A binder for this site has to cover greasy side chains spread across helices, strands and loops while also accommodating the charged and polar groups among them. The target here was a DUF3850 domain-containing protein from Caudoviricetes, possibly a single domain of it, and the starting point was a 90-residue helical minibinder.

Target sequence: MKKHEIKIYPLYFSQVCYGLKKAELRINDRNYQIGELVCMKEYNPDTKSYTGNFVTIEITMVNDVSDFTNVNNQVMFSFNVLNIQQPQKSIGLLSEL

Starting binder: NMIRFMRLMLRAQRAFESGNWDELFEILKELRDAFIELRAADPDGKSREFQQLKAQLLVLVVEIFVSMRGMPGFEDLKRILREIRREILQ

Every structure and outcome here was computed, with effects judged by comparing predicted interfaces, and nothing was measured.

The binder's third helix initially made most of the contacts, lying across the target's Ala23, Leu25, Phe68 and Met76, with the first and fourth helices also contributing. Each variant was built on the best design so far, called the working design, and compared with it.

## Variant 1: Val62Phe

Against the starting design, Val62Phe was predicted to be worse. The binder's Val62, in the third helix, had nestled among the target's Leu25, Val65, Phe68 and Met76. With phenylalanine, no reliable pose emerged, perhaps because the ring was too large for that space.

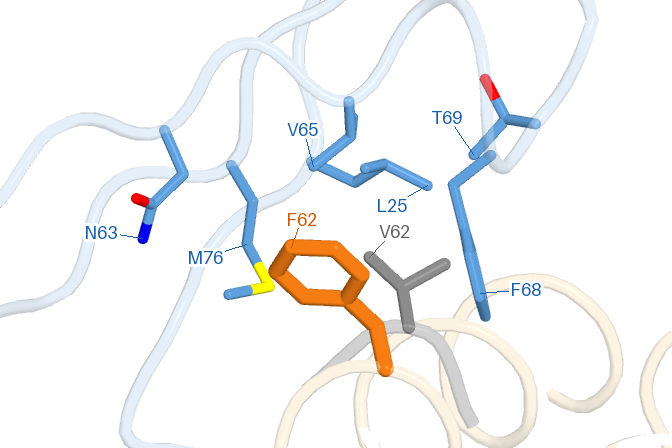
Val62Phe near the target's Leu25, Val65, Phe68 and Met76, with the old side chain gray, the new one orange and target residues blue. Throughout, dashed lines are the polar contacts of just the one model drawn; the text goes by what most predictions agree on, which may be fewer bonds.

## Variant 2: Val59Leu

The Val59Leu variant showed greatly improved predicted binding and became the working design. Valine, one helical turn from position 62, had touched the target's Ala23 and Leu25. Leucine kept both and reached Met76 too. Its extra length probably filled the hydrophobic patch better, outweighing some packing lost elsewhere.

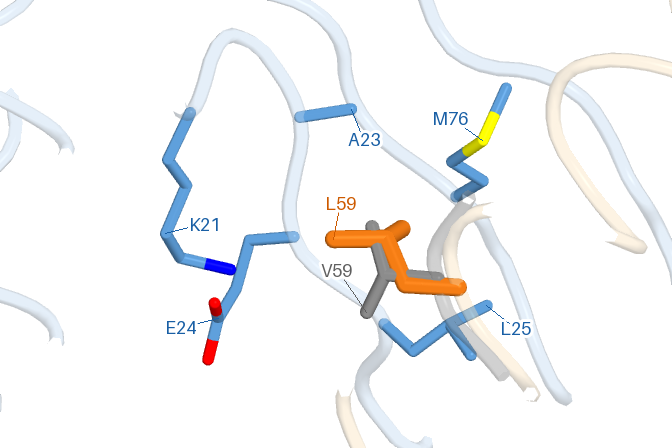
Val59Leu beside the target's Ala23, Leu25 and Met76.

## Variant 3: Arg48Tyr + Arg85Trp

In simulations, Arg48Tyr + Arg85Trp bound far less favorably than the working design. The binder's Arg48, in the third helix, had formed a salt bridge with the target's Asp46. Arg85, in the fourth, had packed against the target's Phe68 and hydrogen-bonded to its backbone. Both swaps removed a positive charge, and the complex could not be placed confidently.

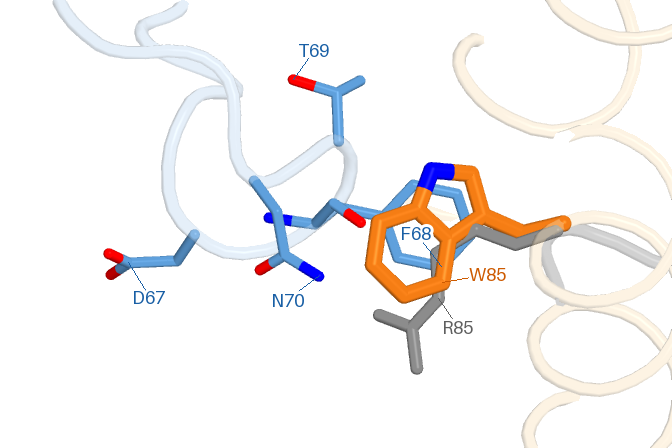
Arg85Trp laid onto the earlier design's pose, near the target's Asp67, Phe68 and Asn70.

## Variant 4: Leu59Lys + Glu63Met

Leu59Lys + Glu63Met came out far worse in the prediction, with no dependable pose. Both original residues had rested on the target's Ala23 and Met76. Burying lysine's charge there would plausibly be costly, though methionine's effect was not separated.

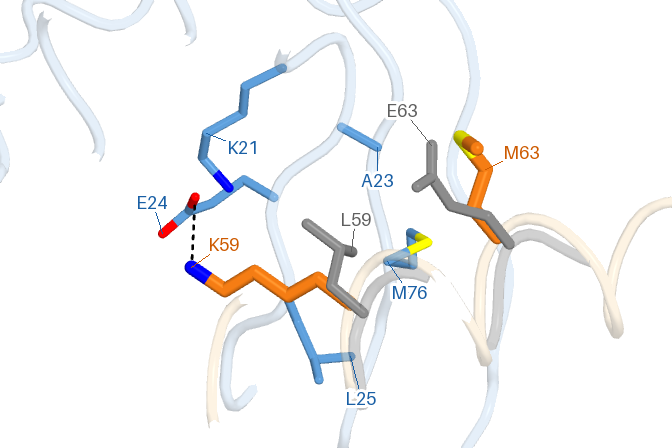
Leu59Lys + Glu63Met near the target's Ala23, Leu25 and Met76.

## Variant 5: Gln56Met + Leu59Asn + Arg69Lys

The Gln56Met + Leu59Asn + Arg69Lys variant showed reduced predicted binding. All three sat in the third helix. Met56 packed against the target's Leu11, Tyr12 and Gln15 but lost the hydrogen bond to Gln15. Asn59 traded leucine's packing for a hydrogen bond to the target's Ala23 backbone. Lys69 only grazed the target's Asn63 and Asp64, where arginine had made hydrogen bonds. Any of these losses could have mattered.

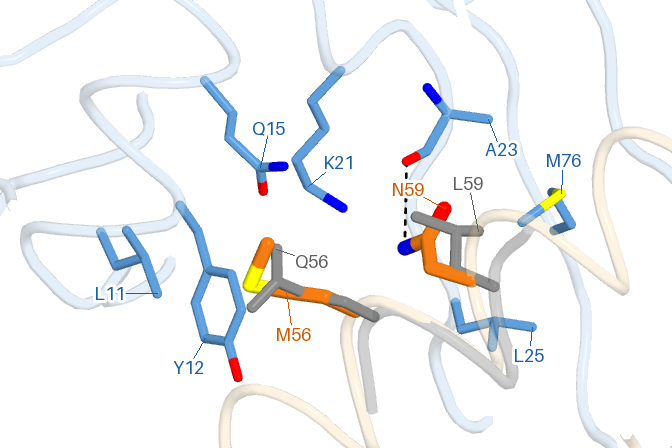
Leu59Asn and Gln56Met with the target's Leu11, Tyr12, Gln15, Ala23, Leu25 and Met76.

## Variant 6: Val61Tyr

The modelled Val61Tyr variant bound less favorably than the working design. Both side chains touched the target's Phe68, but with tyrosine the binder's neighboring Val62 lost contact with Leu25 and Phe68. Despite new hydrogen bonds from the binder's Arg85, the larger ring seems to have disturbed the central packing.

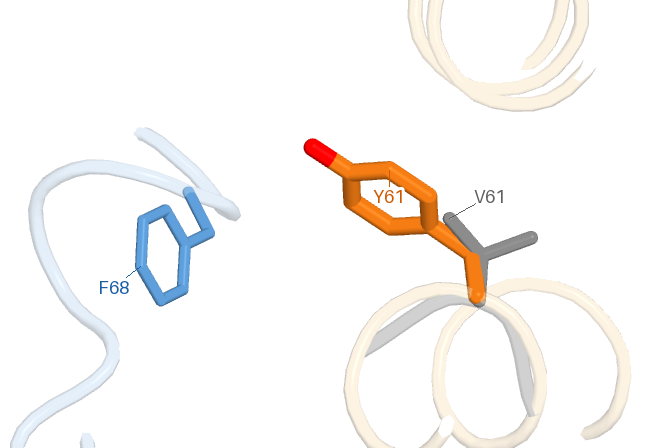
Val61Tyr against the target's Phe68.

## Variant 7: Arg85Ile

Relative to the working design, Arg85Ile was computed to be far worse, and its pose was uncertain. Isoleucine is short and uncharged, and its side chain cannot donate a hydrogen bond to the target's Phe68 backbone. Grease alone apparently did not suit this position.

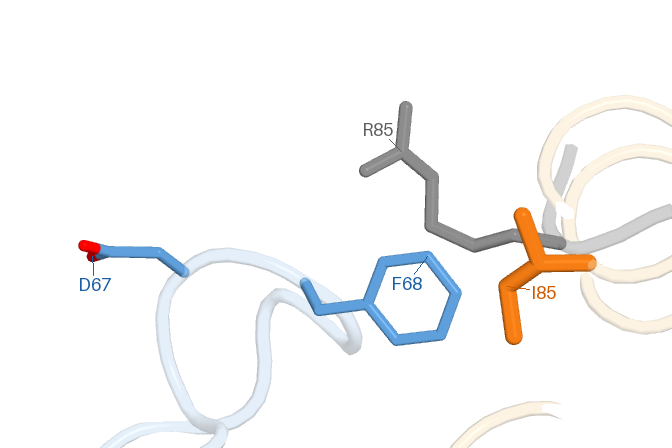
Arg85Ile near the target's Asp67 and Phe68.

## Variant 8: Arg85Lys

The Arg85Lys variant showed essentially unchanged predicted binding. Lysine preserved both the packing on the target's Phe68 and the backbone hydrogen bond, suggesting that a long chain with a positive tip was enough. The working design kept arginine.

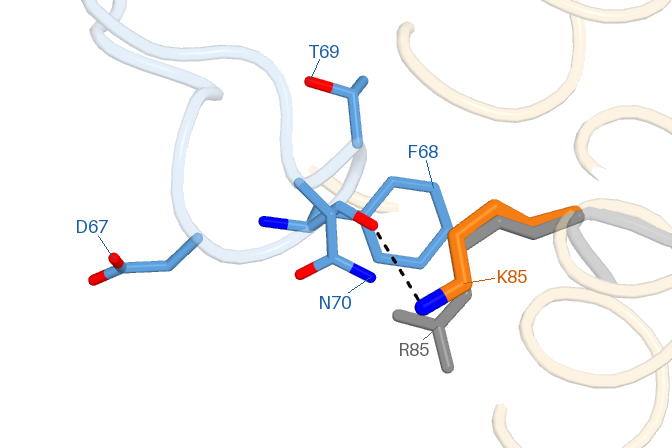
Arg85Lys beside the target's Asp67, Phe68, Thr69 and Asn70.

## Variant 9: Arg48Lys + Val61Tyr

In simulations, Arg48Lys + Val61Tyr bound far less favorably, without a trustworthy pose. Val61Tyr alone had cost less, so lysine probably added to the damage. Although still positive, it may have been a poor substitute for arginine's longer, forked reach toward the target's Asp46.

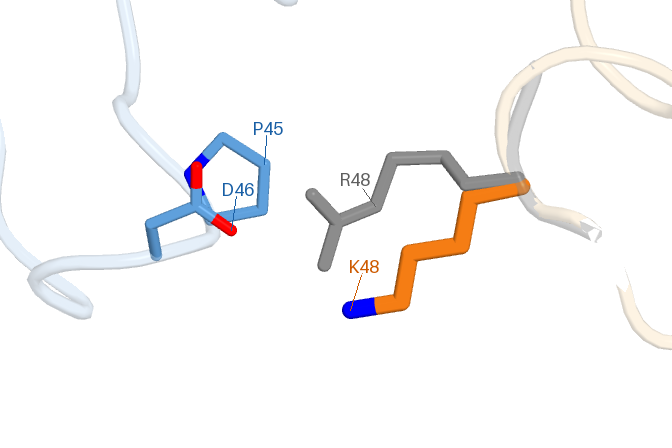
Arg48Lys laid onto the earlier design's pose, near the target's Pro45 and Asp46.

## Variant 10: Arg48Asn + Val62Ile

The prediction for Arg48Asn + Val62Ile was far worse. Asn48 lost the salt bridge to the target's Asp46 and found no lasting partner. Ile62 kept valine's contacts and added the target's Thr69, but the binder's Leu59 slipped off Leu25. The missing charge, crowding or both could have been responsible.

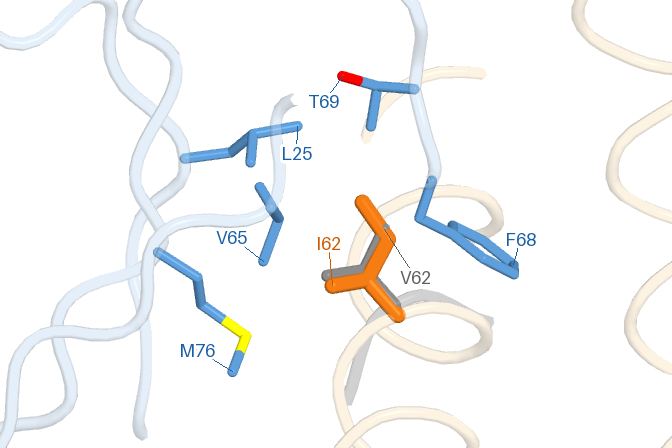
Val62Ile among the target's Leu25, Val65, Phe68, Thr69 and Met76.

## Variant 11: Glu17Met + Arg48Phe + Leu81Phe

The Glu17Met + Arg48Phe + Leu81Phe variant showed sharply reduced predicted binding and no convincing pose. The binder's Glu17, in the first helix, had paired with the target's Lys22, and Arg48 with Asp46, while Leu81 had only brushed Phe68. Uncharged replacements could sustain neither salt bridge, a likely part of the cost.

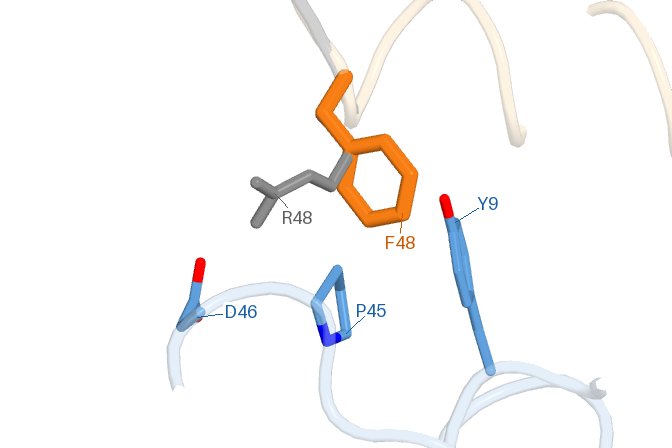
Arg48Phe laid onto the earlier design's pose, near the target's Tyr9, Pro45 and Asp46.

## Variant 12: Leu58Phe + Phe65Tyr

In the model, Leu58Phe + Phe65Tyr bound more favorably and became the working design. Phe58 retained the target's Leu25 and extended to Thr69. Tyr65 stayed on the target's Phe68 while packing against and hydrogen-bonding to Asp67, which also gained a salt bridge from the binder's Arg69. Tyrosine plausibly suited this border between aromatic and acidic residues, though the two mutations share the credit.

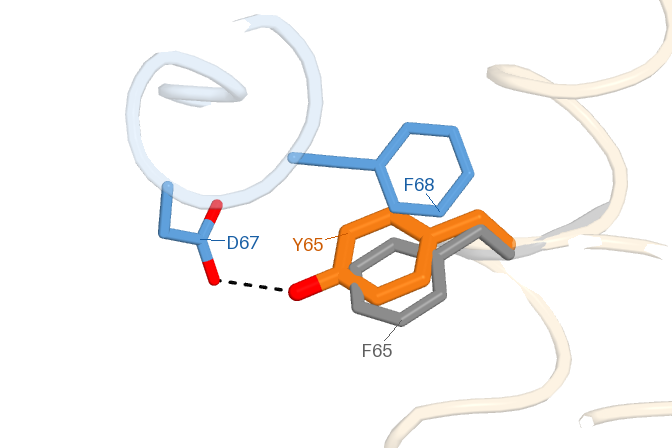
Phe65Tyr beside the target's Asp67 and Phe68.

## Variant 13: Gln52Leu + Val61Phe + Glu63Leu

Gln52Leu + Val61Phe + Glu63Leu was predicted to be far worse, and no pose could be trusted. In the third helix, Gln52 had lain against the target's Leu11 and Tyr12, Val61 against Phe68, and Glu63 against Ala23 and Met76. Another ring at 61 may have crowded the interface, but the individual effects remained unresolved.

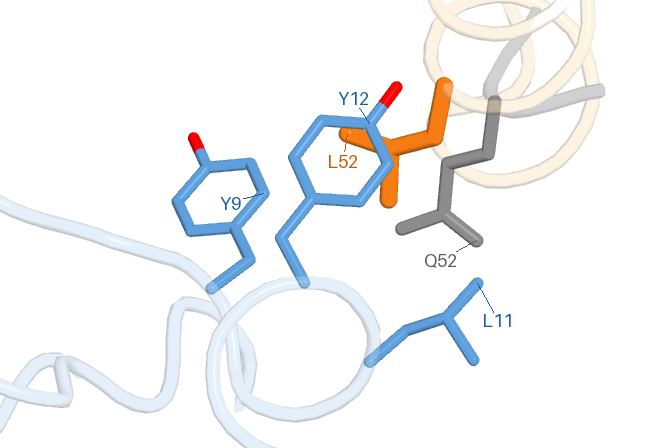
Gln52Leu near the target's Tyr9, Leu11 and Tyr12.

## Variant 14: Glu17Asp + Arg69Lys

The Glu17Asp + Arg69Lys variant showed weaker predicted binding. Asp17 kept the salt bridge to the target's Lys22. Lys69, however, lost arginine's hydrogen bonds to the target's Asn63 and Asp64 backbone, along with the salt bridge to Asp67. That made lysine the likelier cause, since arginine's broad tip can serve several partners at once.

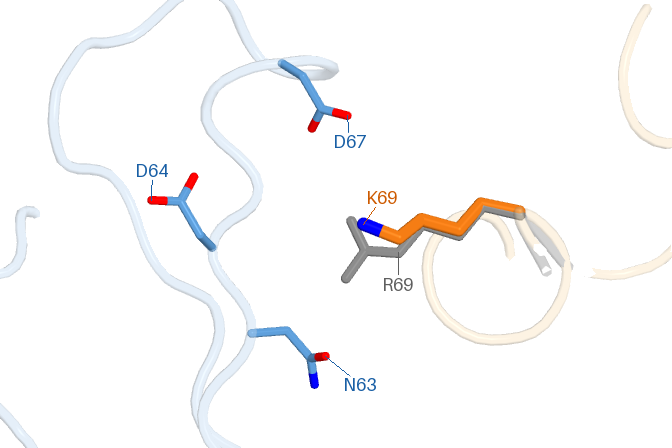
Arg69Lys near the target's Asn63, Asp64 and Asp67.

## Variant 15: Gln13Arg + Phe58Leu + Leu59Phe

Simulated with the target, Gln13Arg + Phe58Leu + Leu59Phe bound far less favorably. Gln13, in the first helix, had skimmed the target's Leu20, and arginine made no stable contact. Leu58 gave up the target's Thr69, while Phe59 added Glu24. Elsewhere, the salt bridge to the target's Lys22 and the hydrogen bond to Gln15 disappeared, hinting that the binder had shifted, perhaps to accommodate the ring at 59.

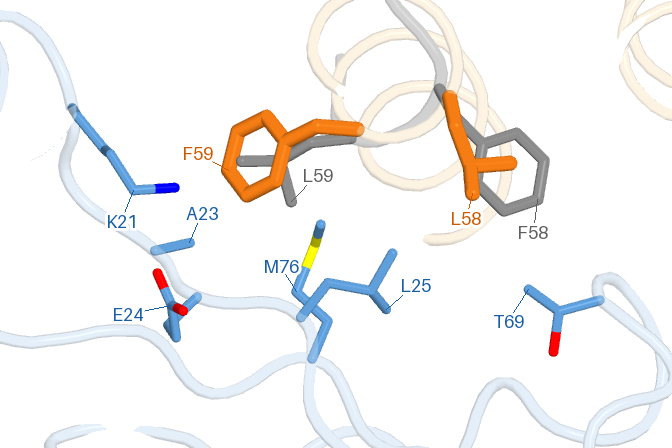
Leu59Phe and Phe58Leu with the target's Ala23, Glu24, Leu25, Thr69 and Met76.

## Variant 16: Phe35Tyr + Glu63Gln + Arg82Tyr

Phe35Tyr + Glu63Gln + Arg82Tyr was computed to be better and became the working design. Position 35, in the second helix, made no sustained target contact either way. Gln63 kept glutamate's packing on the target's Ala23 and Met76 without its charge. Tyr82, in the fourth helix, reached the target's Phe68, which Arg82 had not steadily touched. Either the added packing or the removal of charge beside a greasy patch might have helped.

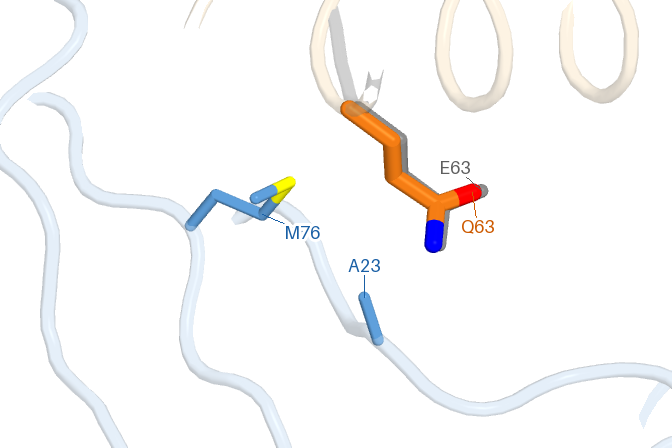
Glu63Gln against the target's Ala23 and Met76.

## Variant 17: Leu59Val + Tyr65Val

The Leu59Val + Tyr65Val variant showed much poorer predicted binding. Val59 no longer reached the target's Met76, and Val65 kept Phe68 but lost Asp67. New packing from the binder's first helix did not compensate. The result agreed with the earlier preference for leucine at 59, although shrinking 65 may also have contributed.

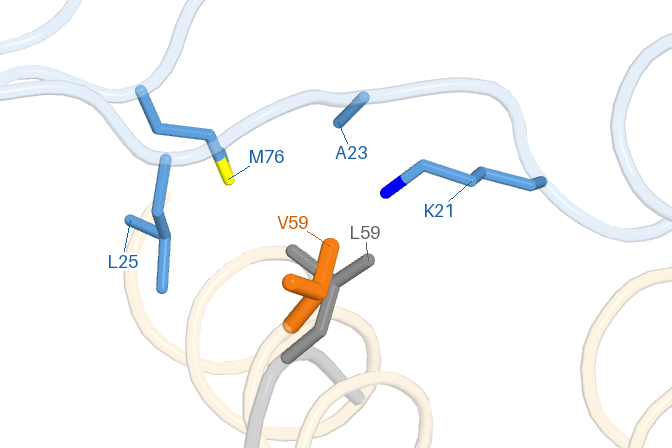
Leu59Val near the target's Ala23, Leu25 and Met76.

## Variant 18: Tyr82Leu + Arg85Asn

In simulations, Tyr82Leu + Arg85Asn bound far less favorably than the working design. Both replacements still touched the target's Phe68, and Asn85 even kept the backbone hydrogen bond. Lost were a hydrogen bond Arg85 had by then formed with the target's Asn70, the binder's Tyr65 packing on Asp67, and its Arg69 salt bridge. Length and charge at 85, or the ring at 82, may have supported this network.

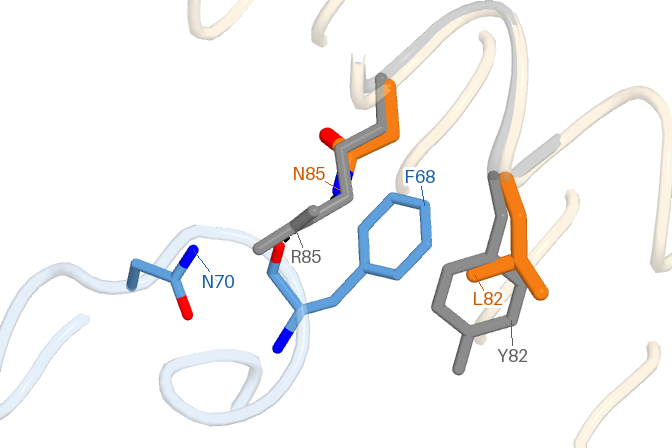
Arg85Asn and Tyr82Leu near the target's Phe68 and Asn70.

## What the predictions favor

The best design came from variant 16 and carried Phe35Tyr + Leu58Phe + Val59Leu + Glu63Gln + Phe65Tyr + Arg82Tyr. It had a confidently modelled interface and was predicted to bind far better than the start.

Final binder: NMIRFMRLMLRAQRAFESGNWDELFEILKELRDAYIELRAADPDGKSREFQQLKAQLFLLVVQIYVSMRGMPGFEDLKRILYEIRREILQ

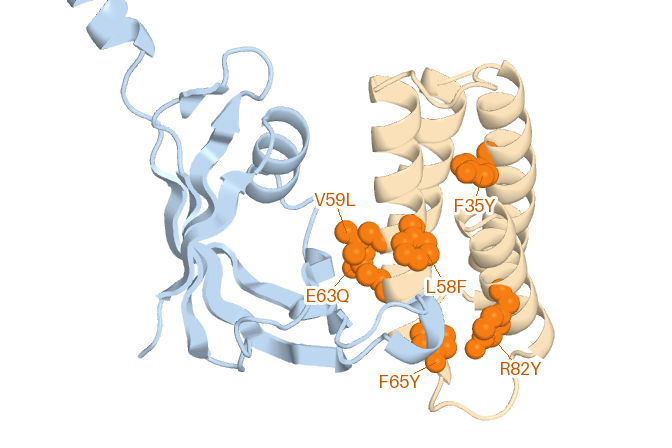
The final complex, with the target pale blue, the binder pale orange and side chains that differ from the start as orange spheres.

At the center, the predictions favor closely fitted hydrophobic side chains on the binder's third helix. Leucine at 59 spanned the target's Ala23, Leu25 and Met76 and gave the clearest gain from a single mutation, while small valines suited 61 and 62. Phe58, Tyr65, Gln63 and Tyr82 also belonged to the favored design, though they arrived in groups.

Around that center, the predictions favor keeping the binder's polar partners: an acid at 17 for the target's Lys22, Gln56 for Gln15, Arg48 for Asp46, and Arg69 for Asn63, Asp64 and Asp67. Most of that evidence came from combined mutations. Position 85, beside the target's Phe68, accepted either arginine or lysine.

The changes to avoid, on these predictions, are rings at 61 or 62, polar, smaller or aromatic replacements for Leu59, loss of the long positive side chain at 85, and replacement of Arg48 or Arg69, even by lysine.